Biochemist: A glutamate sits on a strand amid hydrophobic neighbours at this site on the target, a DUF1573 domain-containing protein from Duncaniella. The binder is a nanobody, and both chains are numbered sequentially.

Target: STGLSELASDTLSETLPKVISNTNNIVDVDENIINLEKVQVGSSLHRDVLFSNIGNDTVFINKVVASCNCMELVFMEEYLKPNSDIKAILNYKADTIPESIEGTIHIFYKDFESPSVIQIKGLKIN

Starting binder: QVQLVESGGGLVQAGDSLRLACAASGITFSLYAMGWFRQAPGKEREYIARISPGGSFAYYADSVKGRYTISRDNAKNTAYLQMNSLKPEDTANYYCAASDDFSGITKESFYDYWGQGTQVTVSS

Predicted structure:
């Protein structure tokens, strides 16, 4: 196989932004806070994250921004059909310093104002 | 002007190893994920591997998992593909590509810049 594994007052023009904001609620993330719990210093881990499109329109992923190079969230596909789910892969690489993990990942959608925001938490241990 | 230049291809025998390199210029290399694709004669270009901009995370197509390793040296603006245990079916033109997009990572349409390719031929 080749692919994929699996190596975002209705009569007034001023209300158009409000309609856009309402459409920003059509993608639901399975978890808004991901607690990695205890992570050995120097190790790597991955975790599936589910994104659900609960709206009537196809949603396209535009950009994904992580708060550091120590984490990444990637999508094998670029869109979510109405009433469907997609898995993204969260990767984390712990450095050698035993301290708390704090991070954020923002997922921006085409033509939507508000991103999905995922908080990453945990503790690096010896 | 962005340039990606592949090197390291050649003719080898089944079971051999090769290391491909992709030298980048004209971009801020550390901001781009790097990918490798290949195109066998008569086939469509297929995804092989991708490495994150920082180099910490690598992704592989199932057909090459365990045999290929993608890496990068951001100080040299170069990405690499180490290919071990080569098989005749690995014969293809190999292309490197660059993207700052993290969606559709297996889709060639989401890579903005492409090299010219380097030929790898594996004889039985």
């Amino acid at each position: 196989s080749t692919g994929l594994s699996e190596l975002a007052s209705d009569t007034l023009s001023e209300t158009l932004p409000k309609v856009i904001s309402n459409t920003n609620n059509i993608v639901d993330v399975d978890e808004n806070i991901i607690n990695l719990e205890k992570v050995q210093v120097g190790s790597s881990l991955h975790r599936d994250v589910l994104f659900s499109n609960i709206g009537n329109d196809t949603v396209f992923i535009n950009k994904v921004v992580a708060s550091c190079n120590c984490m990444e969230l990637v999508f094998m596909e670029e869109y979510l059909k109405p009433n469907s789910d997609i898995k993204a892969i969260l990767n984390y690489k712990a450095d050698t310093i035993p301290e708390s993990i704090e991070g954020t990942i923002h997922i921006f959608y085409k033509d939507f104002e508000s991103p999905s925001v995922i908080q990453i938490k945990g503790l690096k241990i010896n | 002007q962005v340039q990606l230049v592949e090197s390291g291809g050649g003719l080898v025998q089944a079971g051999d190893s090769l290391r491909l390199a992709c030298a980048a210029s004209g971009i801020t290399f550390s901001l781009y994920a790097m990918g490798w694709f290949r195109q066998a004669p008569g086939k469509e270009r297929e995804y092989i591997a991708r490495i994150s901009p920082g180099g910490s995370f690598a992704y592989y197509a199932d057909s090459v998992k365990g045999r290929y390793t993608i890496s990068r040296d951001n100080a040299k603006n170069t990405a690499y593909l180490q290919m071990n245990s080569l098989k005749p079916e690995d014969t293809a033109n190999y292309y490197c590509a660059a993207s700052d997009d993290f969606s559709g990572i297996t889709k060639e349409s989401f890579y903005d810049y492409w090299g010219q390719g380097t030929q790898v031929t594996v004889s039985s």

Structural biologist: That is the target's Glu72, which the binder meets with CDR2 and CDR3. All the structures and binding outcomes here are computed, and none is measured.

Biochemist: The binder's Ser52, in CDR2, only grazes Glu72. If the starting design acquires S52R, which way does binding move?

Structural biologist: Downward, by prediction. The mutant has no reliable pose. A positive charge near Glu72 looks attractive, but arginine may be too long for this spot.

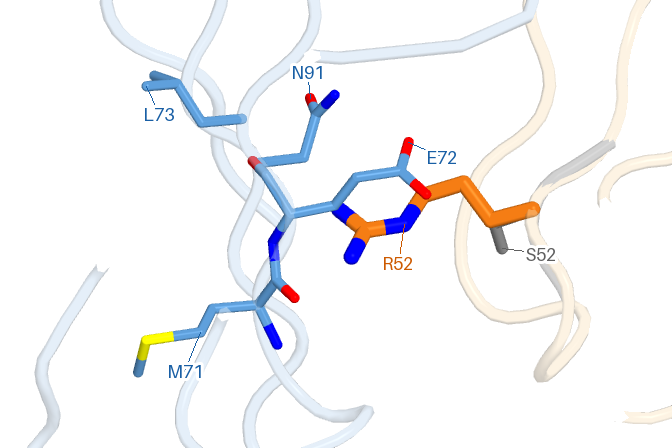
S52R on the earlier pose near target Glu72 and Asn91, with the old side chain gray, the new one orange and target residues blue. Dashes in these pictures mark polar contacts in a single prediction; a bond that most other predictions lack is treated as absent in the text.

Biochemist: In CDR2, Ser56 brushes the target's Asn69 and Lys93. In CDR3, Phe102 rests on Val64, Glu72 and Val74 and shares a backbone hydrogen bond with Phe75. Is the target bound less tightly after S56D with F102Y?

Structural biologist: No, more tightly in the prediction, so both edits carry forward. Asp56 lies against Lys93, and Tyr102 keeps Val64 and Glu72, though the binder's Lys107 loses its salt bridge to Glu77. An acid beside a lysine may help, but neither edit can be credited alone.

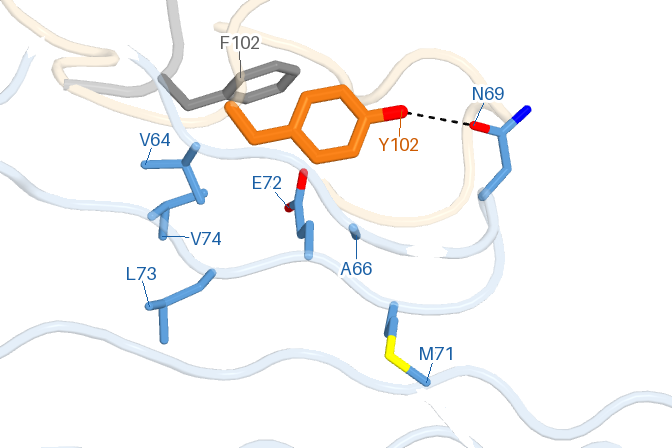
F102Y near target Val64, Glu72 and Val74.

Biochemist: Phe57, in CDR2, lies against the target's Glu72, Asn91, Tyr92 and Lys93. Does F57Y gain or lose affinity against the best design so far?

Structural biologist: It is predicted to lose a great deal, and no dependable pose emerges. The added hydroxyl may be hard to accommodate here.

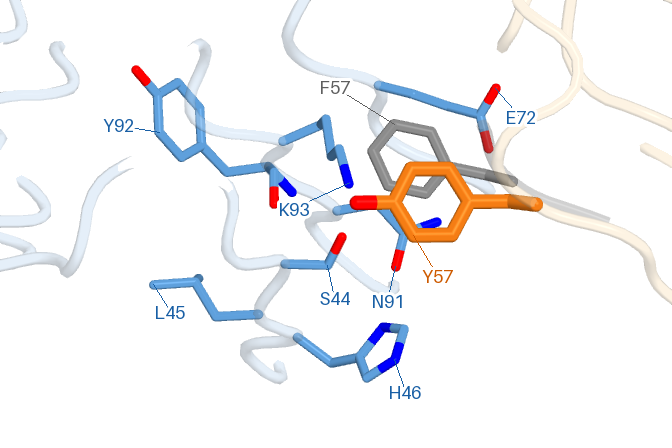
F57Y near target Asn91, Tyr92 and Lys93.

Biochemist: Arg50, in CDR2, forms a salt bridge with Glu72. Should I prioritize R50D?

Structural biologist: No, predicted binding falls sharply. The mutant has no convincing placement, probably because a complementary charge gives way to one that repels Glu72.

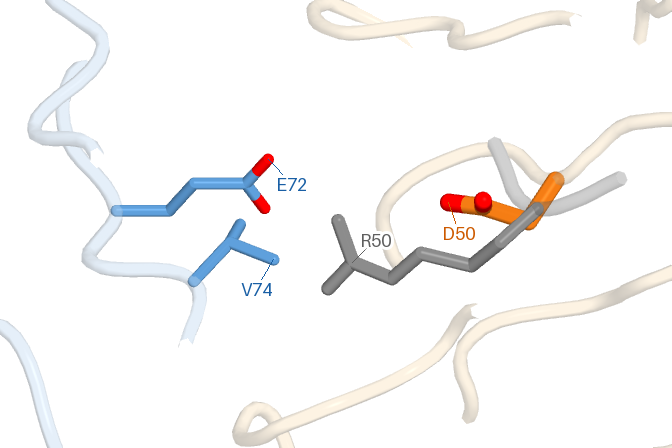
R50D near target Glu72 and Val74.

Biochemist: Back to Ser52, at the fringe of Glu72. Where would S52K take binding?

Structural biologist: Far downward, the prediction says, again without a trustworthy pose. Both long, positive side chains fare badly, suggesting too little room or too much charge near the binder's Arg50.

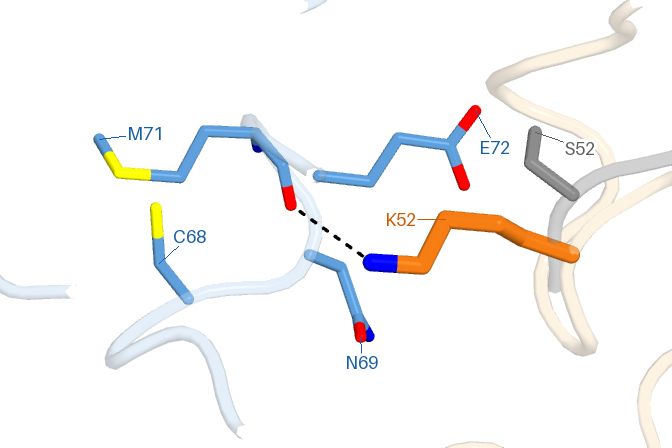
S52K near target Asn69, Met71 and Glu72.

Biochemist: Phe110, in CDR3, leans on the target's Glu78. Does F110K loosen the hold?

Structural biologist: No, the modelled hold is much tighter, and this becomes the best design so far. Lys110 still touches Glu78, while the binder's Tyr59 reaches Ile89 and its Gly104 gains a backbone hydrogen bond with Glu77. Lysine probably suits this acidic loop better than an aromatic ring, although it shows no salt bridge.

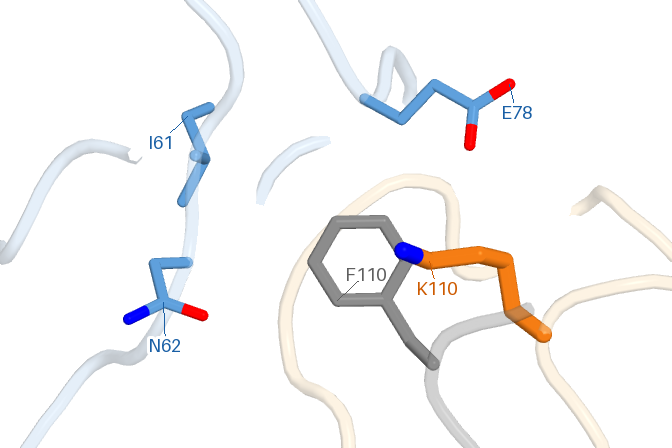
F110K near target Ile61, Asn62 and Glu78.

Biochemist: Tyr102 now covers Val64, Glu72 and Val74, its backbone bonded to Phe75. Does Y102P gain or lose affinity?

Structural biologist: It loses predicted affinity. Proline touches Glu72, Leu73 and Val74 and keeps the backbone bond, but misses Val64, and the binder's Phe57 leaves Glu72 and Lys93. This patch seems to prefer an aromatic ring's reach.

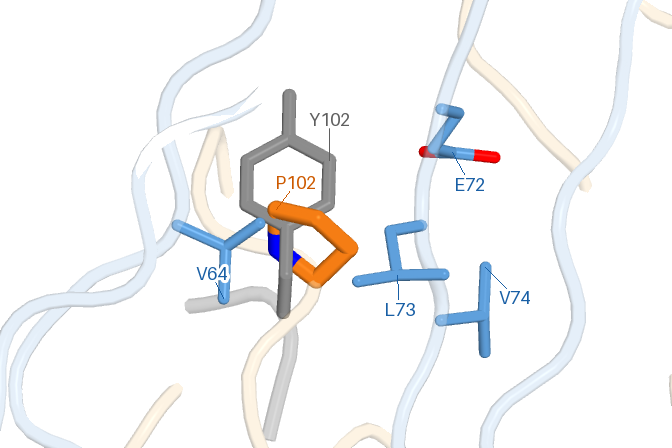
Y102P near target Val64, Glu72, Leu73 and Val74.

Biochemist: Ile105, in CDR3, sits on the target's Val74 and Met76, with a backbone bond to Phe75. Is I105M worth prioritizing?

Structural biologist: No, computed binding drops steeply. Methionine keeps the same partners, so its own contacts don't explain the drop. The Tyr59 contact with Ile89 and the Gly104 bond to Glu77 disappear; perhaps branched isoleucine steadies the loop better.

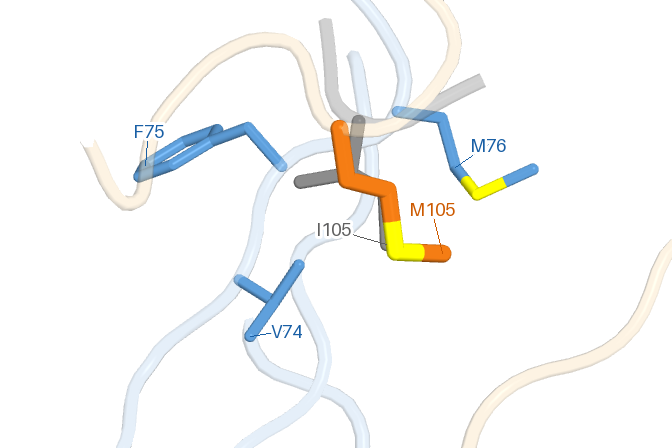
I105M near target Val74, Phe75 and Met76.

Biochemist: Ser103, in CDR3, touches the target's Ile61. Which way would binding go with S103P?

Structural biologist: Steeply downward, as modelled. Proline touches both Ile61 and Asn62, but the neighbouring Tyr102 loses Val64, Glu72 and its backbone bond to Phe75. Proline's constrained backbone probably distorts the loop.

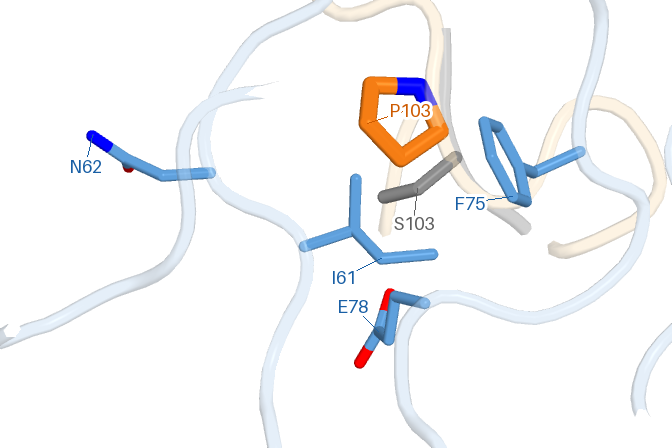
S103P near target Ile61, Asn62 and Phe75, with the old binder laid onto the new pose.

Biochemist: With Lys110 present, Phe57 contacts Met71, Glu72, Asn91, Tyr92 and Lys93. Is the target bound less tightly after F57Y on this background?

Structural biologist: Yes, less tightly in the model. Tyrosine hydrogen-bonds to the backbone of the target's Leu45 and Tyr92, but of the old packing only Asn91 remains. The new bonds apparently don't repay that loss.

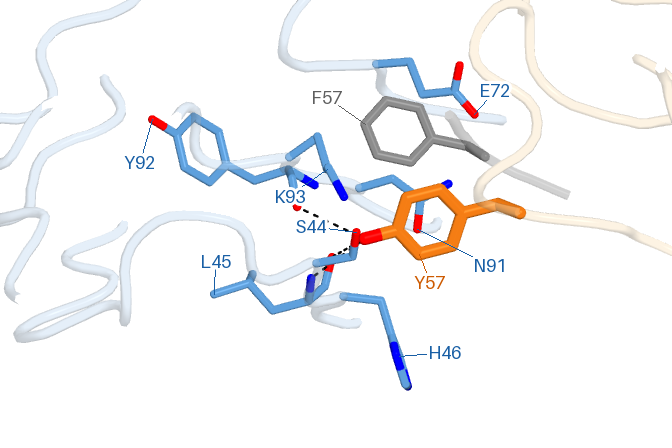
F57Y near target Leu45, Asn91 and Tyr92.

Biochemist: Tyr102 still lies over Val64, Glu72 and Val74, bonded through its backbone to Phe75. Does reverting it with Y102F gain or lose affinity?

Structural biologist: It gains predicted affinity and becomes the best design so far. The pose shifts: Phe102 nestles against Val64, Ala66, Asn69 and Glu72, making backbone bonds with Val64 and Leu73. The binder's Ser30 and Gly54 now hydrogen-bond to Asn69. Shedding the hydroxyl may let the ring settle into this partly nonpolar patch, which suggests that Asp56 drove the earlier paired gain.

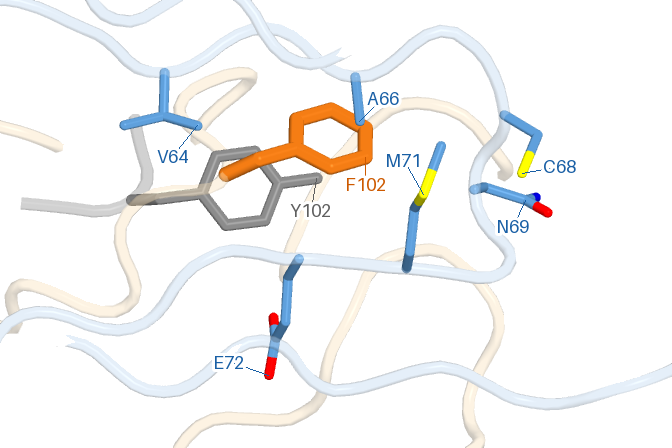
Y102F near target Val64, Ala66, Asn69 and Glu72, with the old binder laid onto the new pose.

Biochemist: Phe57 now spans the target's Ser44, His46, Asn91, Tyr92 and Lys93. Should F57V be a priority?

Structural biologist: No, expected binding falls heavily. Valine reaches only His46 and Asn91. The pose shifts, breaking the Arg50 salt bridge and the Ser30 and Gly54 bonds to Asn69. With tyrosine also disfavoured, this surface seems to want a broad ring without a hydroxyl.

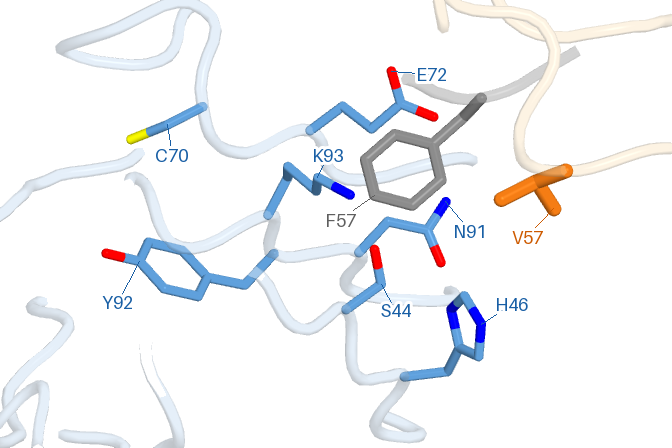
F57V near target His46, Asn91, Tyr92 and Lys93.

Biochemist: Lys107, in CDR3, now lies against Glu78 and forms a salt bridge with it. How would binding move with K107G?

Structural biologist: Downward, by prediction. Glycine makes no lasting contact, and the binder shifts, losing the same Arg50, Ser30 and Gly54 interactions. The charge pair probably helps hold the pose, though added loop flexibility could also matter.

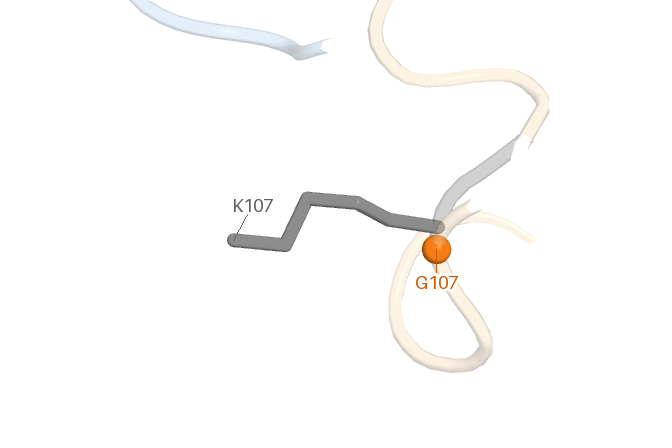
K107G with the old binder laid onto the new pose and no target residue close enough to draw.

Biochemist: Ile105 now rests on Phe75 and Glu78. Does I105E weaken the grip?

Structural biologist: Yes, the computed grip is weaker. The new glutamate sits close to the target's Glu78, and the binder's Ser103 loses its backbone bond with Phe75. Charge repulsion and lost hydrophobic packing are the likely causes.

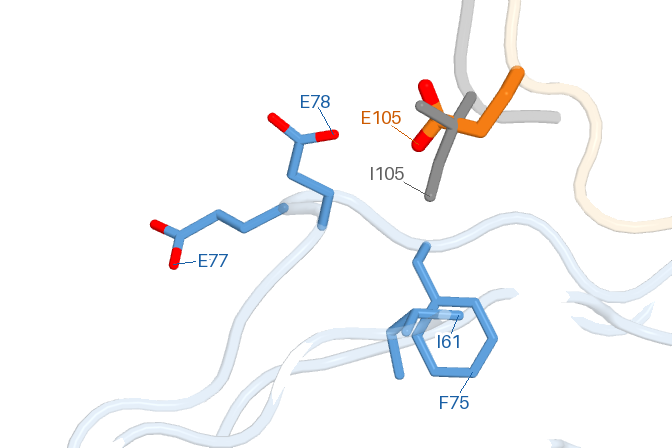
I105E near target Phe75, Glu77 and Glu78.

Biochemist: Phe102 contacts Val64, Ala66, Asn69 and Glu72, with backbone bonds to Val64 and Leu73. Does F102W gain or lose affinity?

Structural biologist: Neither; predicted affinity is about the same, so phenylalanine stays. Tryptophan adds Val65 and Cys68 but gives up Glu72 and the Leu73 bond. There seems to be room for a larger ring, with gains and losses cancelling.

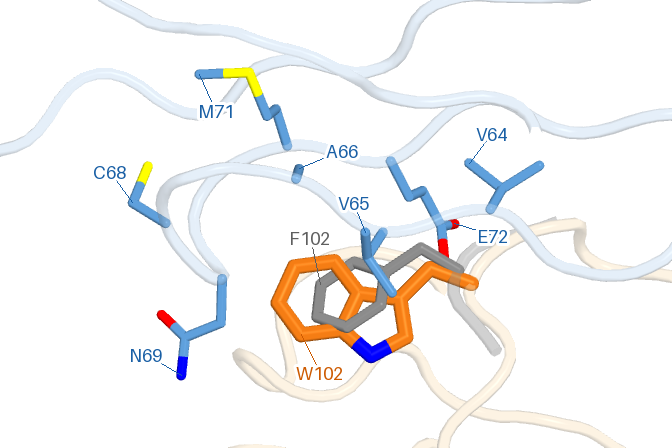
F102W near target Val64, Val65, Ala66, Cys68 and Asn69.

Biochemist: Pro53, in CDR2, only skims the target's Asn69 and Glu72. Should I prioritize P53A?

Structural biologist: No, modelled binding falls a long way. Alanine has no persistent contact, the pose shifts, and the Arg50 salt bridge and the Ser30 and Gly54 bonds to Asn69 vanish. Proline probably matters by shaping CDR2 for its neighbours.

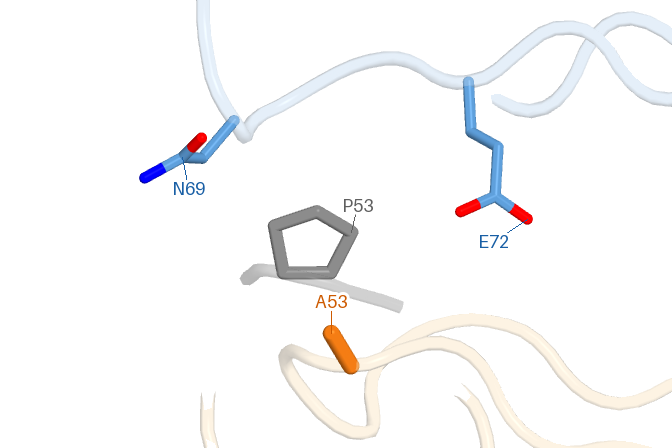
P53A near target Asn69 and Glu72.

Biochemist: Which design is best overall?

Structural biologist: The one carrying S56D and F110K, with Phe102 restored. It is predicted to bind far better than the start, through a confidently modelled interface. In its pose, Lys110 hydrogen-bonds to the backbone of the target's Ile61 and Asn62, and the binder's Asp100 forms a salt bridge with Lys63.

Final binder: QVQLVESGGGLVQAGDSLRLACAASGITFSLYAMGWFRQAPGKEREYIARISPGGDFAYYADSVKGRYTISRDNAKNTAYLQMNSLKPEDTANYYCAASDDFSGITKESKYDYWGQGTQVTVSS

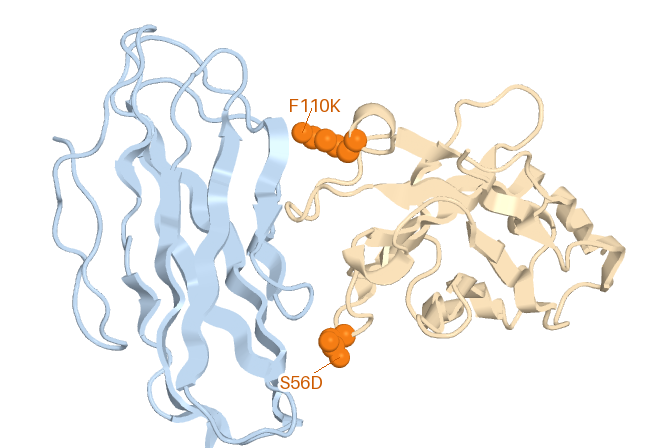
The final complex, with the target pale blue, the binder pale orange and side chains that differ from the start as orange spheres.

Biochemist: So what does this target want from a binder?

Structural biologist: The predictions favor the binder's Arg50 paired with the target's Glu72, Phe57 across Asn91 to Lys93, and phenylalanine or tryptophan at 102 over Val64 and Ala66. They favor branched, hydrophobic Ile105 by Phe75, and lysines at 107 and 110 toward the loops holding Glu78 and Ile61. Asp56 beside Lys93 looks useful, though it never appears as a lone edit, and Pro53 seems needed for loop shape. They disfavor long, positive side chains at 52, acids at 50 or 105, methionine at 105, tyrosine or valine at 57, glycine at 107, and proline at 102 or 103.